The target is a PIN family protein from Roseomonas genomospecies 6, the toxin component of a toxin-antitoxin system.

Target sequence, possibly a single domain: MMDQILIDACLTPRLVAVAKARGVDATHVSFMGRAREADWDLMPFILGNDYVFVTNNRKDFLKEYAKQEIHNGLIIVIPQGEREDQEKHFTAALDFIEPLDDLVNKLVEVLEDGSVRMRDWTKDDHDPDYVYEPPKPGR

Starting minibinder: SRRMTKEEVYDQFVRDMFALHRRFQRRRAEVGGDPEALEALEAEYRAEQREILARFQRNLARA

Computed backbone of the complex, before any changes:
Amino acid sequence: MMDQILIDACLTPRLVAVAKARGVDATHVSFMGRAREADWDLMPFILGNDYVFVTNNRKDFLKEYAKQEIHNGLIIVIPQGEREDQEKHFTAALDFIEPLDDLVNKLVEVLEDGSVRMRDWTKDDHDPDYVYEPPKPGR
Amino acid sequence: SRRMTKEEVYDQFVRDMFALHRRFQRRRAEVGGDPEALEALEAEYRAEQREILARFQRNLARA
């Protein structure tokens, strides 16, 4: 892989540095050259530029991507955390996708336990009842 | 001359990128709608991003 990664505003821009240090082409919504369009529609921008999109906002983007016949990949970082945790989880996602040719129509999720999983996620291939159950707190 | 920590190297990269972005936005607003001027400005922006990246990589290797 591969295609350019776009990192959502809910995640630290430091993730661009993490990707760049590994030779991965990435940017952050805060660094886009679209300052004059304050309320620009993110989904048409993502899709029109074939970005692999990375976000922590699972609910909204699972819903938005379930409307698409084709997309270039969605990466969801499920765990909450400060920038060090975000860097760790994003690195896990990068490790997972590195051997892949593309993420066309794929959903990649970094889970609370740090593992990464992938499935199909489109208009024709999604599960509206799909639920992530986080690991139980402390035993 | 003090050696930067890895955290400082990452923080400097982010600060440099935001500063560049603010300069780009300001200059883009001044250009108006001239397509040739906008294209030149965007090329300059990409070149400066590459310079920030190169500095980041050098600093990271030394941290």

All structures and binding outcomes described here come from computer prediction rather than measurement.

## Variant 1: Q57→L

With Q57→L, in the binder's second helix, predicted binding is stronger. The starting design cannot be placed reliably on the target, whereas this variant settles with L57 just grazing the target's K20 and A21. A nonpolar side chain may suit the edge of that patch, though so light a contact hardly explains the gain. This variant becomes the current lead.

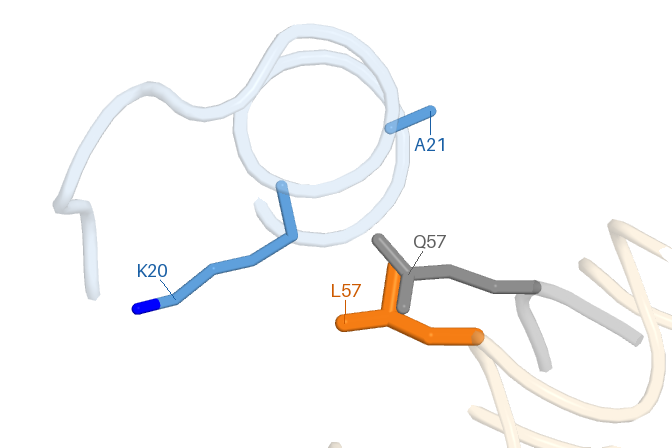
Q57→L beside target K20 and A21, with the old side chain in gray, the new one in orange and target residues in blue. Here and below, any dashes link polar atoms that lie close in one sampled model; only those that persist from model to model count as bonds in the text.

## Variant 2: Y10→Q

Y10→Q, in the first helix, gives a poorer predicted binder. The tyrosine lies against target R14, A17 and V18, and with glutamine the binder's placement becomes uncertain. A flexible amide is probably a poor substitute for a broad ring over this largely nonpolar surface. Y10 stays.

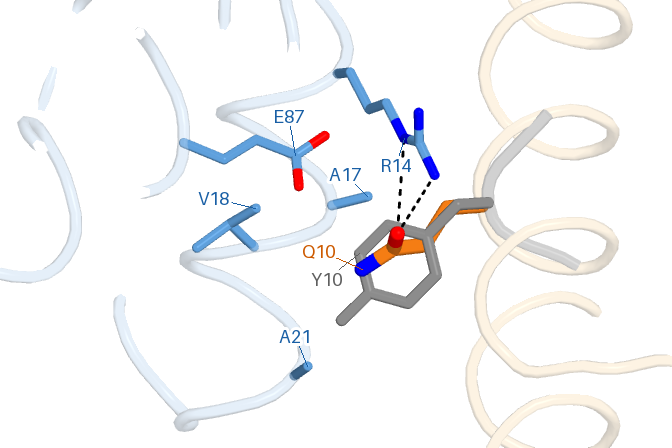
Y10→Q with target R14, A17, V18, A21 and E87.

## Variant 3: F56→W

The predicted effect of F56→W, in the second helix, is strongly negative. The phenylalanine rests on target A17, while the tryptophan variant finds no dependable binding mode. An alanine lets its partner come close to the helix backbone, so there may be little room for a larger ring. The edit is dropped.

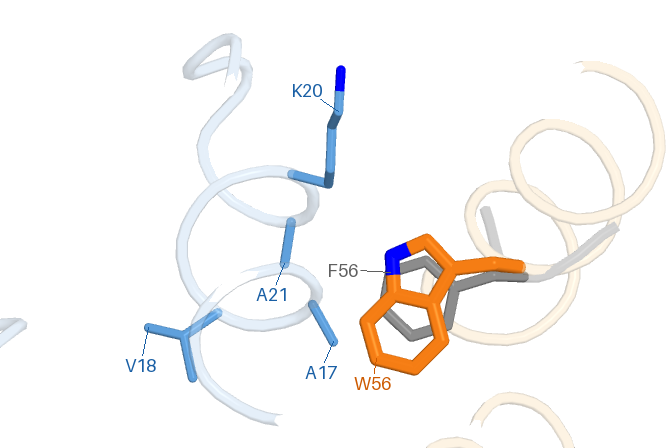
F56→W laid onto the earlier design's pose, with target A17, V18, K20 and A21.

## Variant 4: E7→D

After E7→D, early in the first helix, the modelled interaction gets stronger. The glutamate already forms a salt bridge with target R14. Aspartate keeps it, adds another with R83 and makes a hydrogen bond to R14 involving the backbone. The shorter acid seems better placed among these arginines, enough to outweigh the loss of binder H21's hydrogen bond to the target S30 backbone and binder Y45's packing against target F31. D7 joins the current lead.

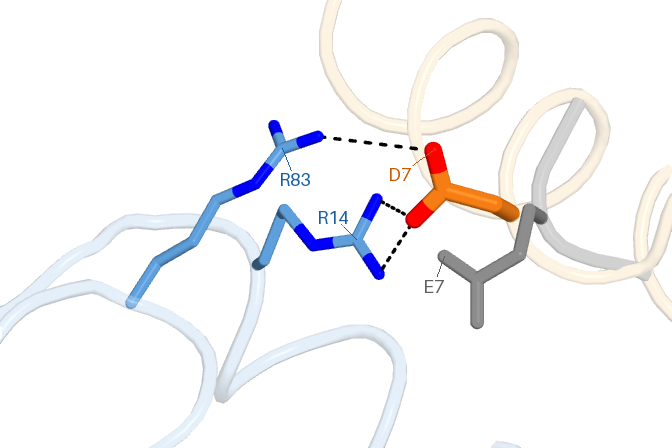
E7→D with target R14 and R83.

## Variant 5: F13→I

F13→I, in the first helix, is expected to make a much weaker binder. The ring covers target V16 and A17, and with isoleucine the complex is no longer predicted with confidence. Both side chains are hydrophobic, which suggests that the ring's reach and flat shape matter. F13 is retained.

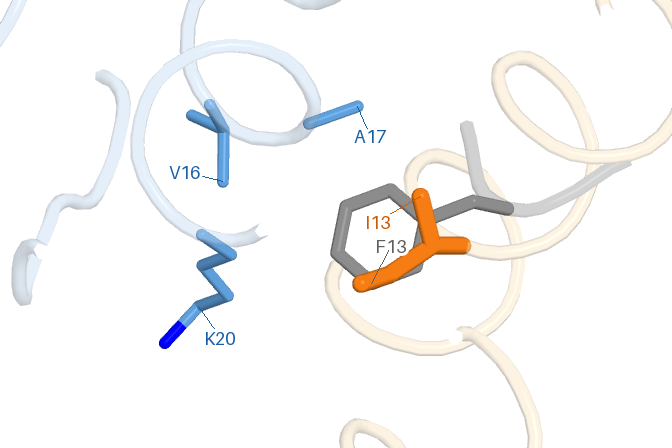
F13→I with target V16, A17 and K20.

## Variant 6: Y10→A

Predicted binding is weaker with Y10→A. Where the tyrosine spreads over target R14, A17 and V18, alanine only brushes R14 and A17. Taken with the glutamine result, this suggests that the position needs nonpolar bulk. The current lead is unchanged.

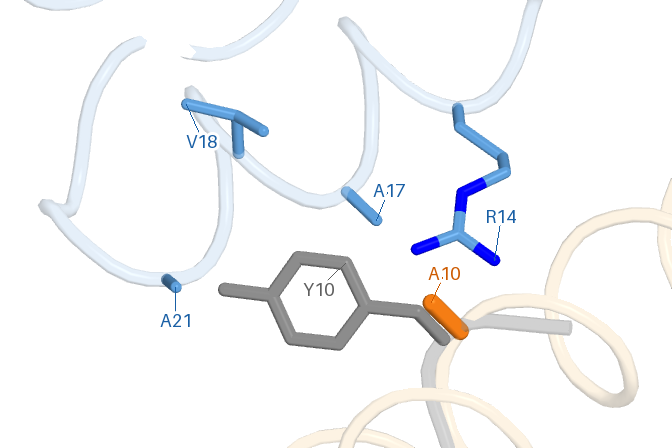
Y10→A with target R14, A17, V18 and A21.

## Variant 7: F56→Y

F56→Y yields a far poorer predicted binder. In the current lead, F56 sits against target A17, K20 and A21, but adding just a hydroxyl leaves the docking unresolved. That group may be crowded, or buried without a hydrogen-bonding partner. Phenylalanine stays.

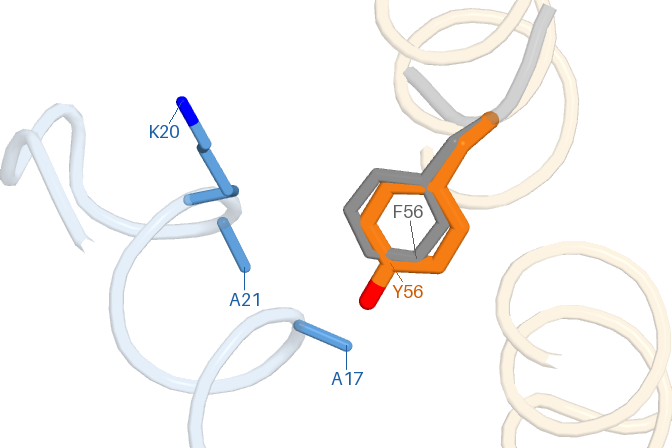
F56→Y laid onto the earlier design's pose, with target A17, K20 and A21.

## Variant 8: L53→E

For L53→E, in the second helix, the predicted effect is positive. The leucine leans on target K20, and glutamate preserves that packing while adding a salt bridge. Lysine has a hydrocarbon stem and a charged tip, and glutamate can engage both, which probably accounts for the gain. E53 is carried forward.

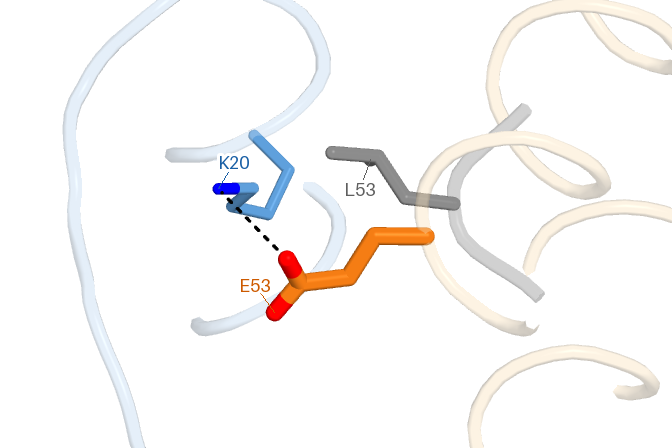
L53→E with target K20.

## Variant 9: H21→Q

H21→Q, further along the first helix, makes a better predicted binder. The histidine contacts target F31 and the loop residue G33, while glutamine keeps only F31. A flexible side chain might fit beside that ring more easily, but the contacts do not explain the improvement. The current lead now includes Q21.

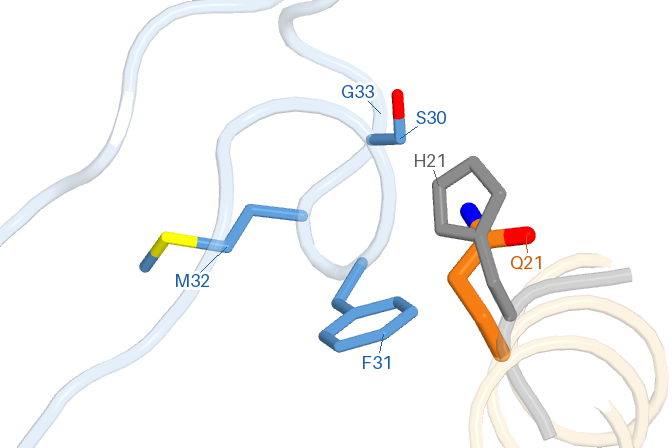
H21→Q with target S30, F31, M32 and G33.

## Variant 10: F56→W

When F56→W is made in the updated lead, the modelled interaction gets much weaker. Tryptophan does find a place this time, against target A17, K20 and A21, just as phenylalanine does. Elsewhere, binder Q21 loses target F31 and binder F24 meets target G33, hinting that the larger ring shifts the whole binder. The edit is discarded.

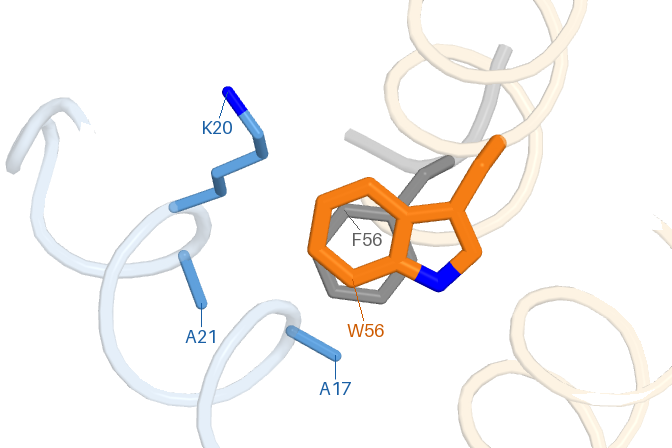
F56→W with target A17, K20 and A21.

## Variant 11: Y10→I

Y10→I leaves predicted binding essentially unchanged. Isoleucine keeps the tyrosine's contacts with target R14 and A17 but misses V18, and binder D7 loses its backbone hydrogen bond with R14. Given the glutamine and alanine results, a sizeable hydrophobic group appears sufficient here, aromatic or not. The current lead keeps Y10.

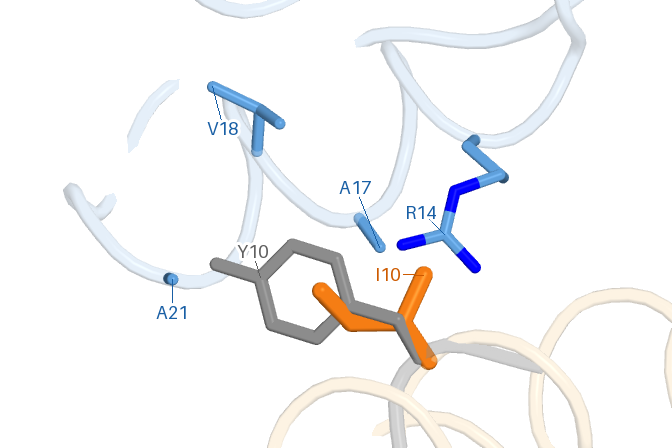
Y10→I with target R14, A17, V18 and A21.

## Variant 12: M17→V

With M17→V, in the middle of the first helix, the design is expected to be a weaker binder. Valine contacts target F31, as methionine does, but binder Q21 loses its hold on the same ring. A short, branched side chain probably moulds to F31 less well, and valine is also less comfortable in a helix. M17 remains.

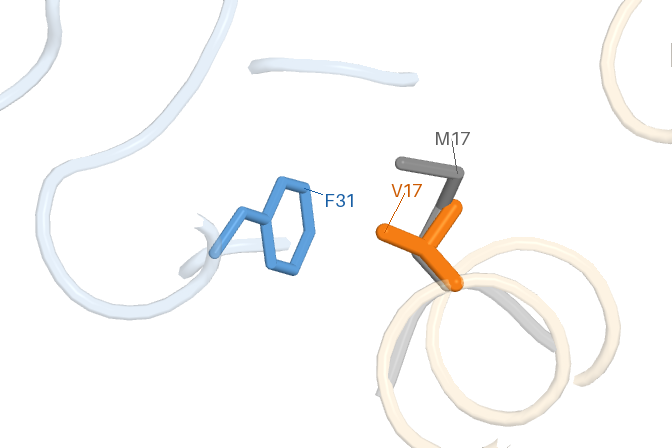
M17→V with target F31.

## Variant 13: R62→A

The predicted effect of R62→A, near the end of the second helix, is neutral. Neither arginine nor alanine makes a lasting contact with the target, so the interface seems indifferent to losing this charge. The edit is not taken up.

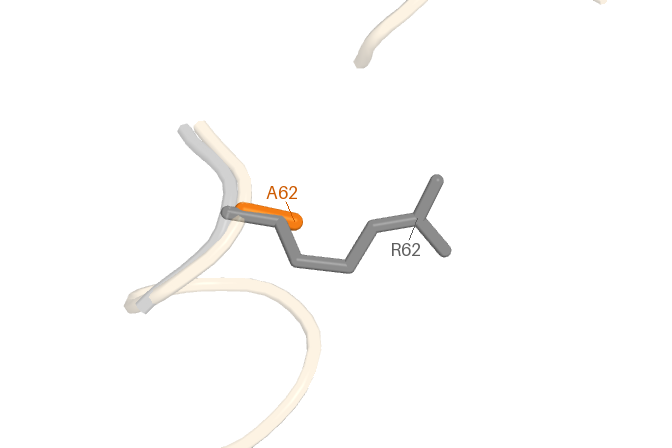
R62→A, with no target residue close enough to be drawn.

## Variant 14: Q25→E

After Q25→E, late in the first helix, the modelled interaction is about as strong as before. The glutamine has no consistent partner on the target, and glutamate only skims G33, while binder Y45 loses a hydrogen bond to the backbone of target F31. The new charge forms no salt bridge, and the position looks peripheral. Q25 stays.

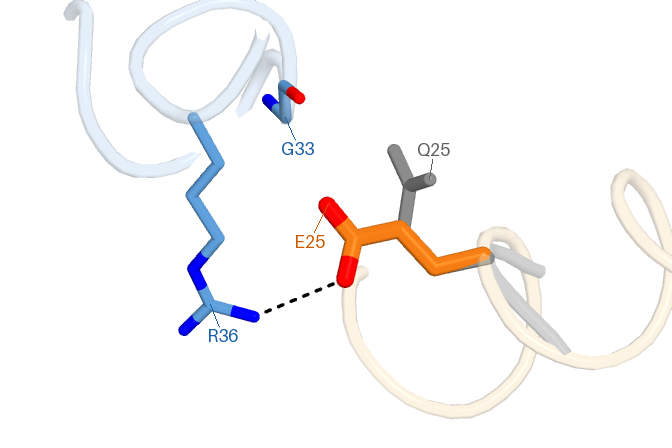
Q25→E with target G33 and R36.

## Variant 15: F56→P

Predicted binding is far weaker with F56→P. Proline still meets target A17, K20 and A21, but it offers much less surface and tends to distort a helix. The wider interface rearranges too. Binder L60 leaves target A21, and binder D7 loses its backbone hydrogen bond with R14 and comes near the like charge of target E87. New contacts of binder Y10 with E87 and binder F13 with target F31 do not compensate. The current lead stands.

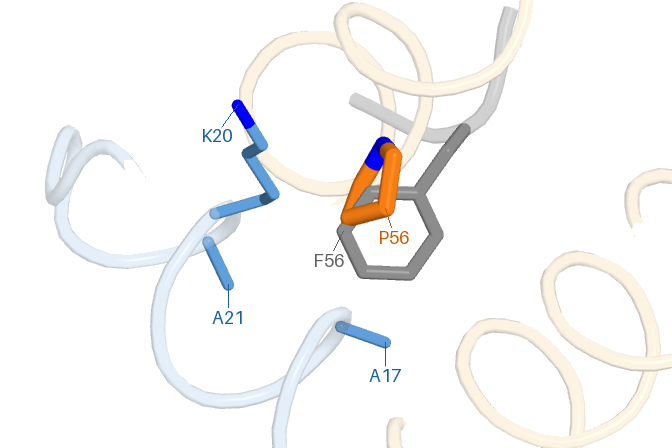
F56→P with target A17, K20 and A21.

## Variant 16: V14→I

V14→I, in the first helix, produces a poorer predicted binder. Valine fits against target P13 and R14, and isoleucine keeps both while also reaching F31. The extra carbon may crowd an already snug site, although the contacts alone do not account for the decline. V14 is kept.

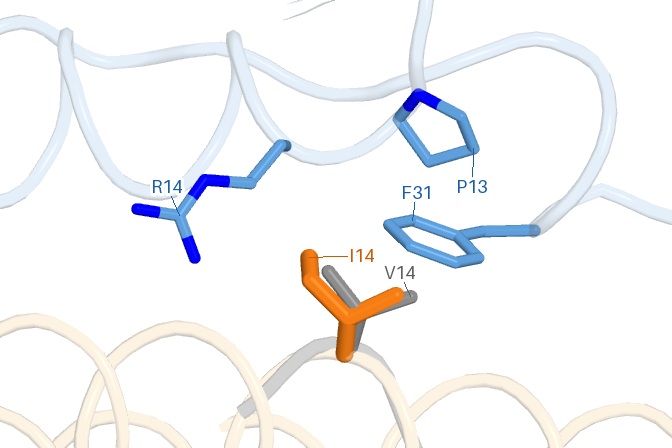
V14→I with target P13, R14 and F31.

## Variant 17: M17→K

M17→K has a large negative effect on predicted binding. Lysine lies along target F31 as methionine does, so the difference is probably its charge, which is costly to bury at a hydrophobic contact. Together with the valine result, this points to a need for both length and nonpolar character. The edit is set aside.

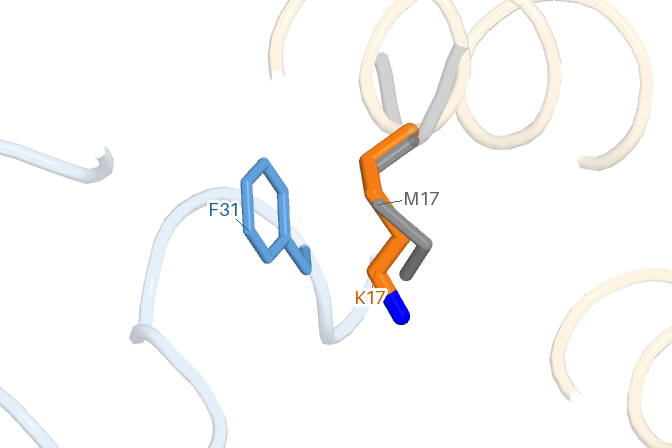
M17→K with target F31.

## The final design

The best design is variant 9, which carries Q57→L, E7→D, L53→E and H21→Q. It is expected to be a much stronger binder than the starting design, and its interface is modelled with confidence.

Final sequence: SRRMTKDEVYDQFVRDMFALQRRFQRRRAEVGGDPEALEALEAEYRAEQREIEARFLRNLARA

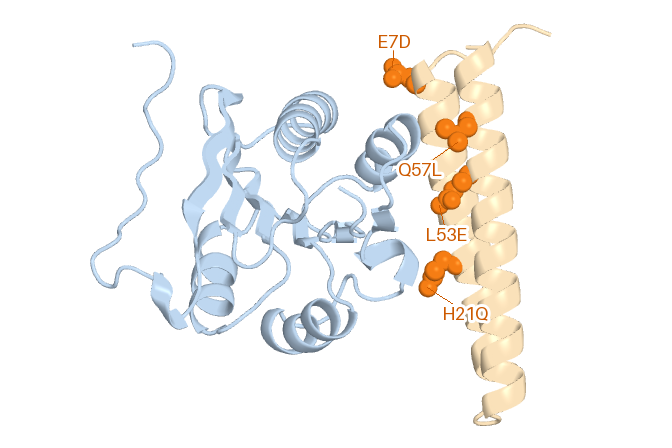
The final complex, with the target in pale blue, the binder in pale orange and side chains that differ from the start as orange spheres.

## What this target wants

The predictions favor close-fitting hydrophobic side chains over the target helix running from P13 to A21, with binder Y10, F13 and F56 converging on target A17. Position 56 prefers phenylalanine to tryptophan, tyrosine or proline, and position 13 prefers it to isoleucine. Position 10 accepts tyrosine or isoleucine, and position 14 favors valine over isoleucine. Leucine is preferred to glutamine at 57, and binder L60 also rests on target A21.

Target F31 provides a second anchor. It is met by a long, uncharged methionine at binder position 17, by glutamine in preference to histidine at 21, and by Y45, which hydrogen bonds to its backbone. Binder F18 spans both patches, contacting target P13, S30 and F31, though F18, Y45 and L60 are untested by edits.

Around this core, the models favor acids facing the target's basic residues. In the final complex, binder D7 pairs with R14, D11 with R14 and R83, and E53 with K20. The changes to avoid are extra bulk at 14 or 56, a hydroxyl or proline at 56, a small or amide side chain at 10, loss of the ring at 13, and a short or positively charged residue at 17. The edits tried at the outlying positions 25 and 62 make little predicted difference.